Target, the Piso0_001885 protein from Pichia sorbitophila (possibly one domain of it): MTVTSSFINDTKNETIIERRINDFGKKDLDQLRELFLEYSKELGIDLSFQGFQEECDNILSKYSPAVGGDAILLYDCAEAAGCVALRKIDHDTCEMKRLYVRNKFRSKKFGFQLASSIIKIAKELGYKSLKLDTLSSMTSAVRLYKSLGFCATDPYIYNPIETAEFYKLKL
Starting binder, a nanobody: DVQLQASGGGSVQAGGSLRLSCVASQNISDFLQVGWYRQVPGSQRERVALILEKFIYYAGSVEGRFTISRDNAKNSIYLQMNNLKPEDSAVYYCRAQDDDDYWGQGTQVTVSS

Here is the predicted structure of the unmutated complex.
Amino acid sequence: MTVTSSFINDTKNETIIERRINDFGKKDLDQLRELFLEYSKELGIDLSFQGFQEECDNILSKYSPAVGGDAILLYDCAEAAGCVALRKIDHDTCEMKRLYVRNKFRSKKFGFQLASSIIKIAKELGYKSLKLDTLSSMTSAVRLYKSLGFCATDPYIYNPIETAEFYKLKL
Amino acid sequence: DVQLQASGGGSVQAGGSLRLSCVASQNISDFLQVGWYRQVPGSQRERVALILEKFIYYAGSVEGRFTISRDNAKNSIYLQMNNLKPEDSAVYYCRAQDDDDYWGQGTQVTVSS
Repeated sequence: MTVTSSFINDTKNETIIERRINDFGKKDLDQLRELFLEYSKELGIDLSFQGFQEECDNILSKYSPAVGGDAILLYDCAEAAGCVALRKIDHDTCEMKRLYVRNKFRSKKFGFQLASSIIKIAKELGYKSLKLDTLSSMTSAVRLYKSLGFCATDPYIYNPIETAEFYKLKL
Repeated sequence: DVQLQASGGGSVQAGGSLRLSCVASQNISDFLQVGWYRQVPGSQRERVALILEKFIYYAGSVEGRFTISRDNAKNSIYLQMNNLKPEDSAVYYCRAQDDDDYWGQGTQVTVSS
């Protein structure tokens, strides 16, 4: 029997576990979809220009290993805390998407942990560049990306939002 | 609980073929993913082939040589391995996953040069 990063319980131990999409069960896939919907609601912006509804209906079409993608679901003591996804743009370039940490779990550096993990996956998959778009108003996210070595770059994807900003990390 | 019984391993010369079978004790047709993994002593278990819903993945080292399939009527998962190489030698494990994760006991594949 293969176990995820296993945890040994004494009465006060906490376990933080990342699960990749290639190890998901149905509950994990449903949980990831729920976090994507929460991300969209919290963002407060109509994401239809990205095909968001179709993405949520068919997560594996963008984020499965078969199409060059990946995703991570982070659990804190068996409760889903956050997620991040990776999609292929072309042979050398991928995109970080849907980095989200539930409000209850903020201040635990899970955003940094998730972003760091997906960067490792992007390197593992052989990509040479990792890109993202964000909004200038998302000051905590921008600060996080800069701390991870992302630099501003030219727009690489259609984004009609005036304050959209684009970042790139060489892998 | 689902029990997976793997079979079909053995010794072959390089360039040869083997077909691995994995029989489940109950219906697994609705499981999110089924697959084959392999492990060489001292290494991490490596994903070889995966059916994830309608999407099929192969490790780059086996693509074009190995084919994963399943027969839902027989609750079985197969791995056809053609043009075998010495580096394909390993214990091969089948896996079926839904909300719980089930592994077969493994079957040894040994490819001699």

Residues are numbered sequentially along each chain as shown. The complexes here are models, and every verdict on binding is computed from them, not measured.

The site on the target centers on a helix carrying I21, N22, D23, K26, K27 and L29, with F24 and G25 in a loop region and R19 on a strand nearby. Beside it lies a second patch: N58, L60, S61, S64, P65, A66 and V67. The site therefore mixes charge (D23 against K26 and K27) with nonpolar surface (F24, L60, P65, A66).

The starting nanobody meets it with all three binding loops. In CDR1, L32 packs against F24, G25 and K26, Q33 hydrogen-bonds to the backbone of N22 and F24, and D30 bonds to K26 through its own backbone. In CDR2, L52, E53 and F55 cover L60, and Y57 rests on P65. In CDR3, R95 forms a salt bridge with D23, while Q97, D98 and D99 line up along D23, K26 and K27. Framework residue R47 touches N22.

Q: The first round makes the mutation D99W, in the binder's CDR3. Does it help?
A: It is expected to hurt, and the starting design remains the current lead. D99 hydrogen-bonds to the backbone of the target's K27 and packs against that lysine. With W99 the model gives no reliable placement, so its new contacts are unknown. A likely reason is charge: tryptophan has no negative group to offer a lysine.

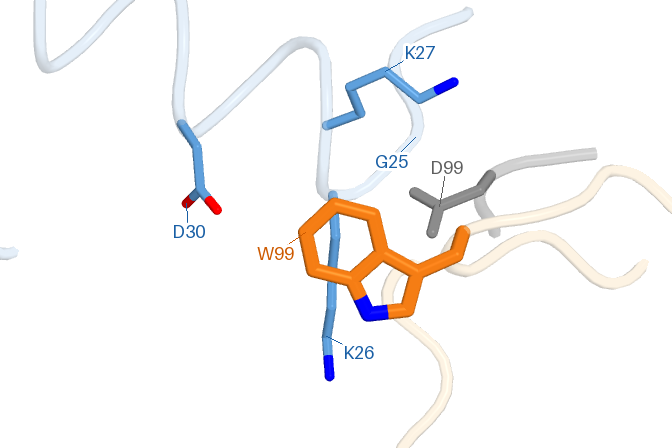
D99W, with the old side chain in gray, the new one in orange and target residues G25, K26, K27 and D30 in blue. In every panel, a dashed line is a polar contact in that particular model; the text goes by what most predictions agree on, which may be fewer bonds.

Q: Next, E53F replaces a CDR2 acid with an aromatic ring. What follows?
A: Predicted binding is much weaker, and the current lead is unchanged. E53 packs on the target's L60, so a nonpolar ring might seem welcome there. The model cannot place F53 with confidence, however, and the known contacts do not explain the size of the drop.

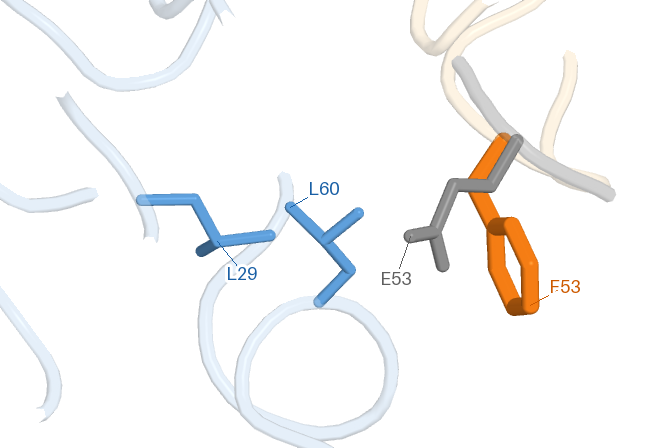
E53F beside target residues L29 and L60.

Q: D30R reverses a charge in CDR1. How does the binder respond?
A: The predicted effect is close to nil, and the mutation is not carried forward. D30 reaches the target's K26 through its backbone, and R30 keeps that hydrogen bond. This probably explains the tolerance, since changing a side chain leaves the backbone group in place. Packing of the binder's D98 on K26 is lost, at no visible cost.

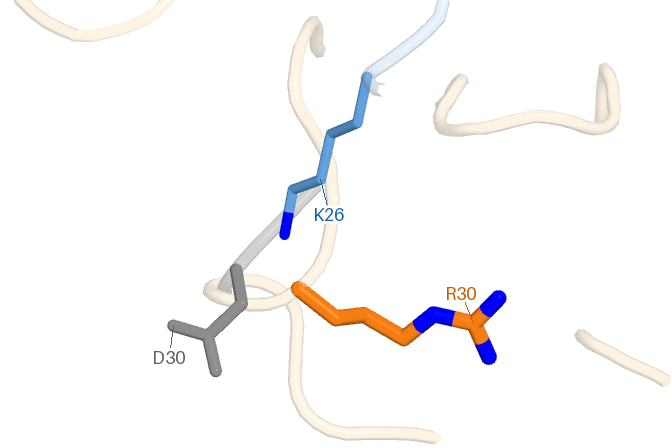
D30R beside target residue K26.

Q: L32E and L52W arrive together, one in CDR1 and one in CDR2. What does the pair do?
A: The pair is far less likely to bind, by the model, so the current lead stands. L32 packs on the target's F24, G25 and K26, and L52 packs on L60. Neither replacement gets a trustworthy position. Putting a charged side chain where leucine met F24 may be part of the problem, but the round cannot separate the two mutations.

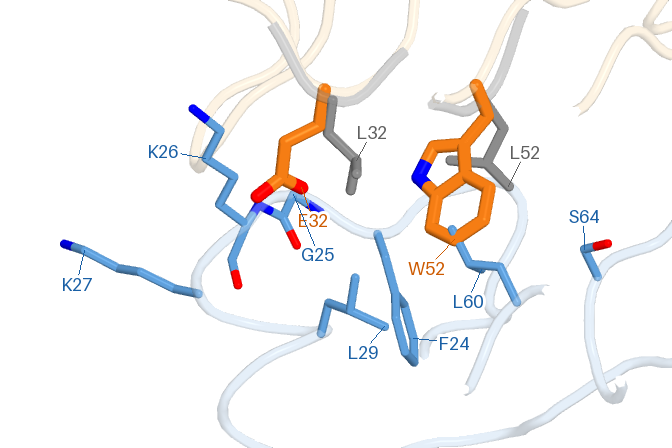
L32E+L52W, laid onto the earlier design's pose, with target residues F24, G25, K26, K27, L29, L60 and S64.

Q: D30E keeps the negative charge at position 30 but lengthens the side chain. Does that matter?
A: Predicted affinity is about the same, and D30 stays. This time the backbone hydrogen bond to the target's K26 disappears, and E30 has no lasting contact with the target. Since the prediction barely moves, that bond seems to contribute little.

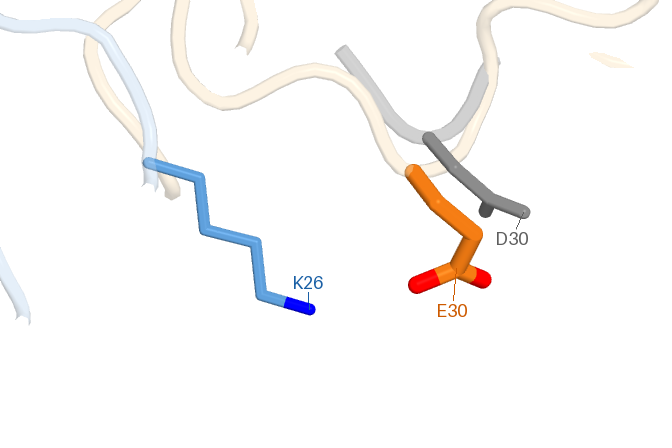
D30E beside target residue K26.

Q: L32E returns, now joined by F55T in CDR2. What is the result?
A: Predicted binding is again much weaker, and neither mutation is kept. L32 covers F24, G25 and K26 on the target, while F55 covers L60, S61 and A66. The model is unsure where E32 and T55 go. Both mutations replace a nonpolar side chain with a polar one, which may cost packing, though the blame cannot be divided.

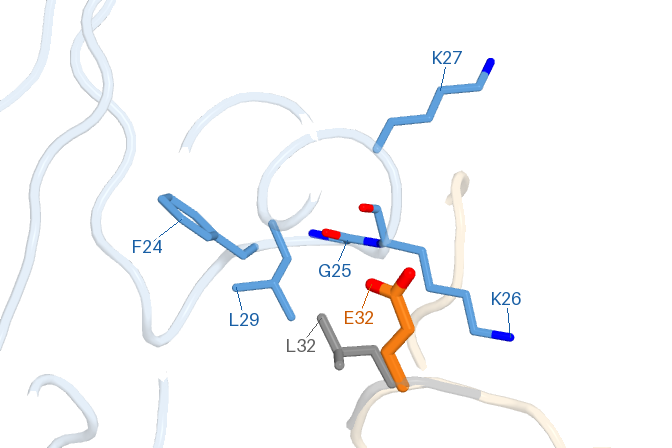
L32E, laid onto the earlier design's pose, with target residues F24, G25, K26, K27 and L29.

Q: F55Y adds one hydroxyl to the CDR2 ring. Is that enough to register?
A: Yes: predicted affinity is clearly higher, and F55Y joins the current lead. F55 packs on the target's L60, S61 and A66. Y55 still packs on L60 and S61, exchanges A66 for V67, and gains a hydrogen bond to N58. The likely advantage is that tyrosine keeps the aromatic ring while adding a polar group for a partly polar patch. The binder's L32 also picks up packing on L29.

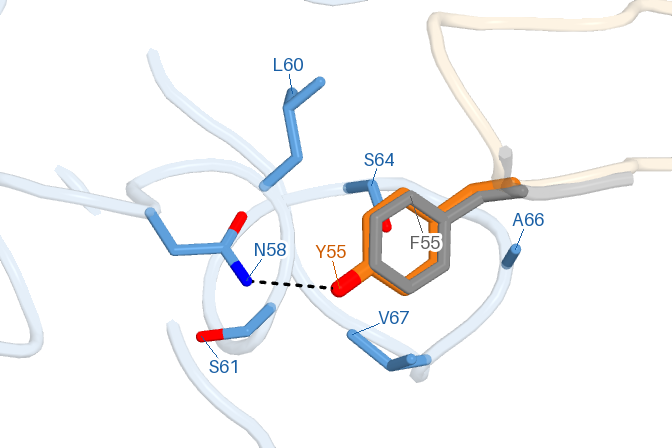
F55Y beside target residues N58, L60, S61, S64, A66 and V67.

Q: Y57W enlarges another CDR2 ring, with Y55 in place. Where does this leave the binder?
A: It is much more likely to bind, by the model, and W57 becomes part of the current lead. Y57 packs on the target's P65 alone, whereas W57 packs on both P65 and A66. A larger aromatic surface plausibly suits these two nonpolar residues. Y55 meanwhile gives up its hydrogen bond to N58 and gains packing on S64, so that bond is not essential to the stronger prediction.

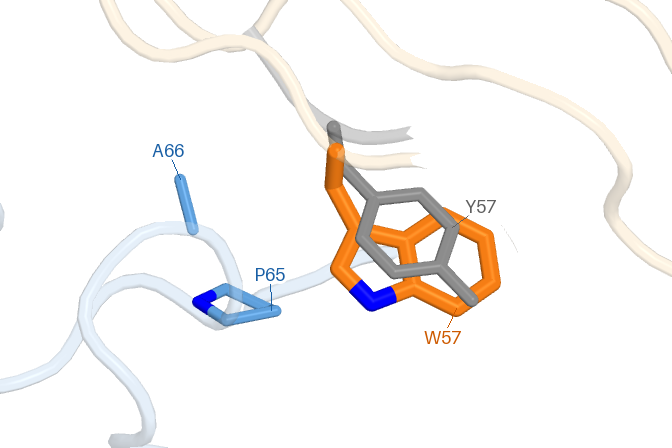
Y57W beside target residues P65 and A66.

Q: D98N removes a negative charge from CDR3, near the target's lysines. What changes?
A: Predicted binding holds steady, and D98 remains in the current lead. Both D98 and N98 share a backbone-to-backbone hydrogen bond with K26 and pack on it. The two side chains are similar in size, and the charge itself appears to matter little here.

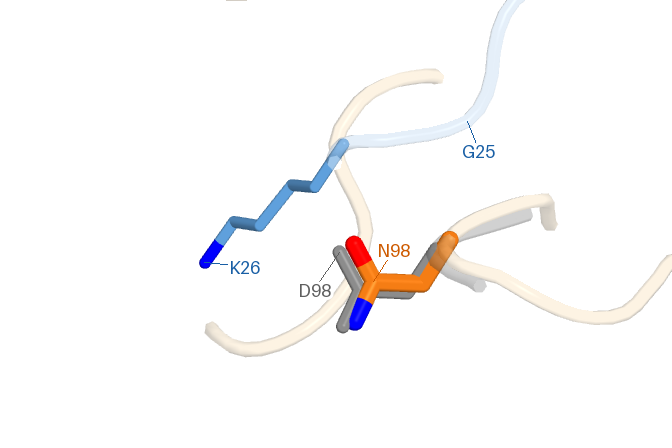
D98N beside target residues G25 and K26.

Q: D98N is tried again, together with L50P in CDR2. How does the pair fare?
A: It is expected to hurt, and the current lead is unchanged. L50 packs on the target's N22, while P50 has no stable contact. The binder's R47 loses its packing on N22 and its salt bridge with D23, and Q33 loses its hydrogen bond to the backbone of F24. N98 still holds K26, and W57 gains packing on N22. Because D98N alone is neutral on this same lead, suspicion falls on L50P, perhaps because proline's rigidity disturbs the loop.

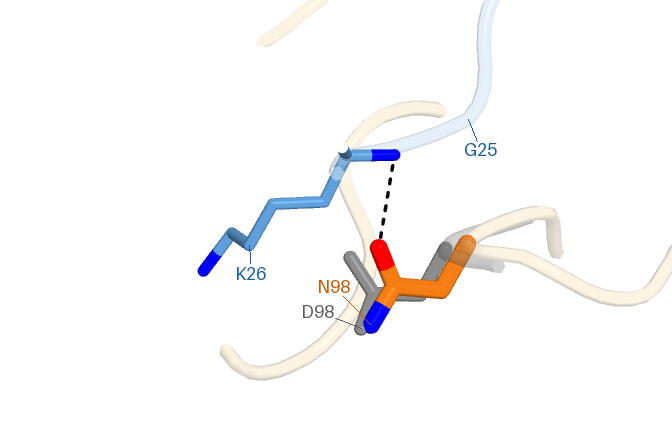
D98N from the L50P+D98N pair, with the old binder laid onto the new pose, beside target residues G25 and K26.

Q: L50M and E53V make two CDR2 changes at once. Do they improve matters?
A: No, the predicted effect is negative, and both are dropped. Yet the contacts look healthy: M50 keeps L50's packing on the target's N22 and adds P65, and V53 still packs on L60 as E53 does. Nothing in these contacts accounts for the loss, and the round does not show which mutation causes it.

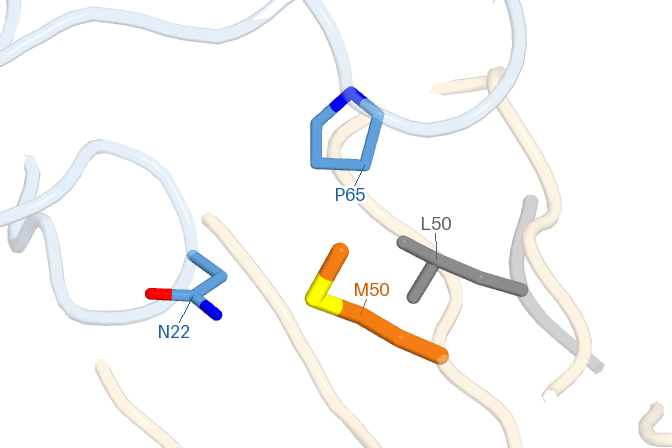
L50M beside target residues N22 and P65.

Q: D99G strips the side chain from position 99. Can CDR3 spare it?
A: Apparently not: predicted affinity is lower, and D99 is retained. D99 hydrogen-bonds to the backbone of the target's K27 and packs on that residue; G99 makes only marginal contact with R19 and G25. Losing the acidic side chain beside a lysine is a plausible cause, and it also fits the result for D99W. Elsewhere, S29 and Q33 gain contacts, while R47 loses its salt bridge with D23 and D98 its backbone bond to K26.

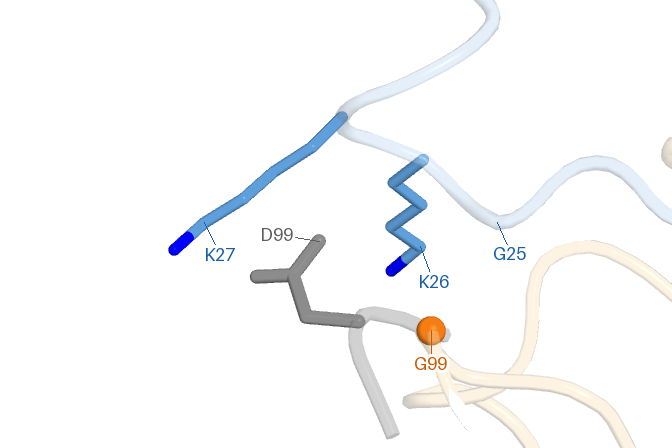
D99G beside target residues G25, K26 and K27.

Q: Y55W puts a bigger ring at position 55. Does size pay here too?
A: Predicted binding is weaker, so Y55 stays in the current lead. Y55 packs on the target's L60, S61, S64, A66 and V67. W55 keeps L60, S61 and V67 but loses S64 and A66. The bulkier ring probably fits this patch less well.

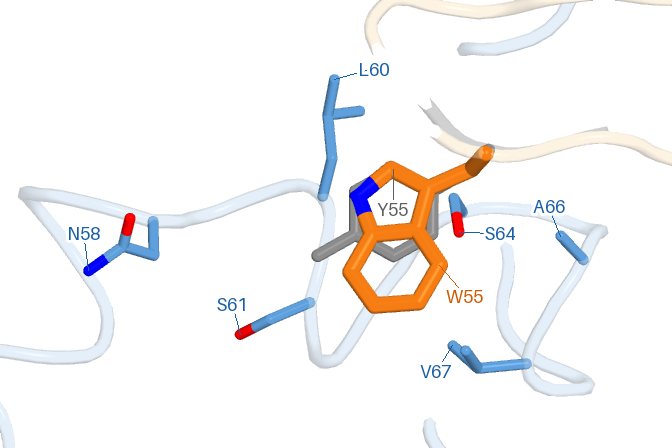
Y55W beside target residues N58, L60, S61, S64, A66 and V67.

Q: L32Q and R95P change CDR1 and CDR3 together. What does the model say?
A: It predicts a severe loss of binding, and the current lead stands. L32 packs on the target's F24, G25 and L29, and R95 forms a salt bridge with D23. Neither new side chain is placed reliably. Proline has no charge with which to answer D23, and glutamine is more polar than leucine; either could contribute, but they are not tested apart.

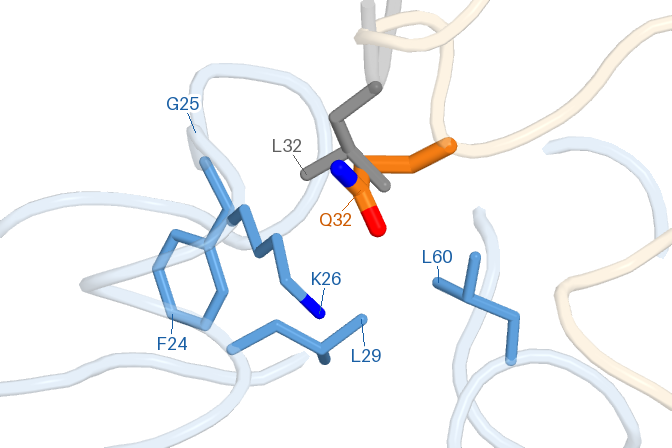
L32Q beside target residues F24, G25, K26, L29 and L60.

Q: E53L and Y55L put two leucines in CDR2. Does the greasier loop gain?
A: This pair is expected to hurt badly, and it is discarded. E53 packs on the target's L60, and Y55 spreads over L60, S61, S64, A66 and V67. The model settles on no clear position for either leucine. Loss of the aromatic ring at 55 is one possible reason, but the two effects remain tangled.

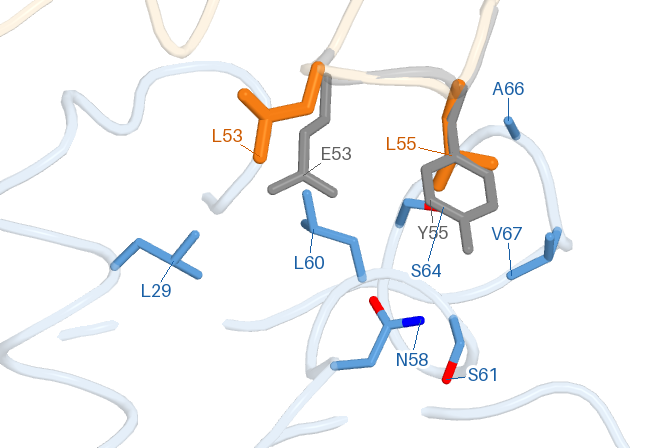
E53L+Y55L, laid onto the earlier design's pose, with target residues L29, N58, L60, S61, S64, A66 and V67.

Q: Q33N shortens a CDR1 side chain while Q97V makes a CDR3 one nonpolar. What comes of the pair?
A: Predicted affinity is much higher, and both mutations enter the current lead. Q33 hydrogen-bonds to the backbone of the target's F24; N33 reaches the backbone of both N22 and F24. Q97 gives up its hydrogen bond to the backbone of D23 and its packing on F24, leaving V97 packed on G25. L52 gains I21, while D98 and D99 lose hydrogen bonds to K26 and K27. The shorter amide may suit this backbone better, but the credit cannot be split between the mutations.

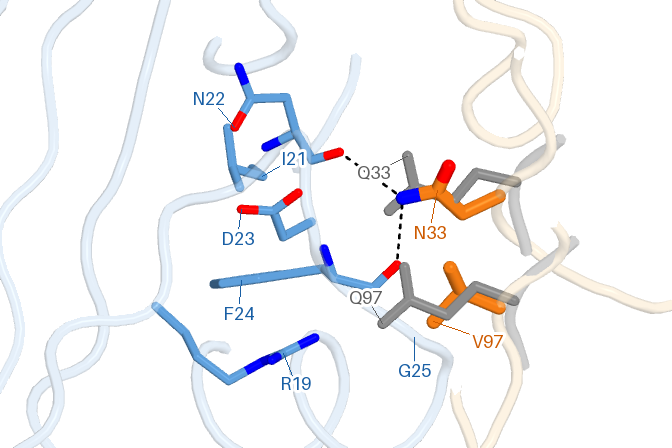
Q33N+Q97V beside target residues R19, I21, N22, D23, F24 and G25.

The overall best is therefore the starting design with Q33N+F55Y+Y57W+Q97V, predicted to bind far more strongly than the start: DVQLQASGGGSVQAGGSLRLSCVASQNISDFLNVGWYRQVPGSQRERVALILEKYIWYAGSVEGRFTISRDNAKNSIYLQMNNLKPEDSAVYYCRAVDDDDYWGQGTQVTVSS

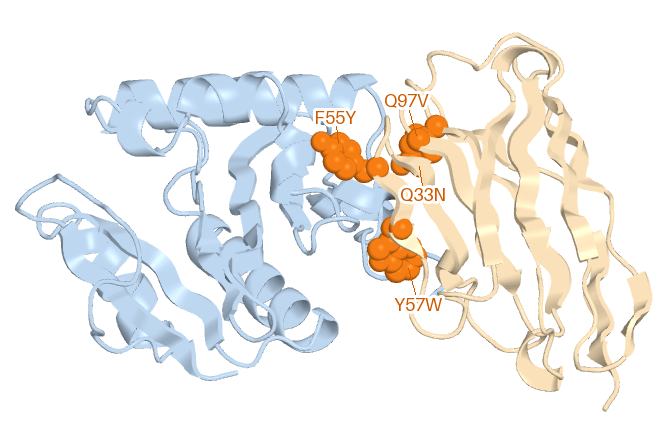
The whole final complex, with the target in pale blue, the binder in pale orange and the side chains that differ from the start as orange spheres.

Q: What does this target want from a binder?
A: The predictions favor aromatic side chains in CDR2 over the L60 to V67 patch. Position 55 does best with tyrosine, ahead of phenylalanine and tryptophan, while position 57 favors tryptophan against P65 and A66. In CDR1, a leucine at 32 meets F24, G25, K26 and L29; every round that makes it polar fails heavily, though always alongside another mutation. Asparagine at 33, bonding to the backbone of N22 and F24, and valine at 97 are favored as a pair.

Charge matters in places. An acid at 99 beside K27 is preferred to tryptophan or glycine, and R95 pairs with D23, although its loss is tested only in combination. Positions 30 and 98 tolerate the changes tried alone. It seems wise to avoid phenylalanine at 53, and to be wary of proline at 50. Valine or leucine at 53 appears only in losing pairs, so those remain doubtful, not excluded.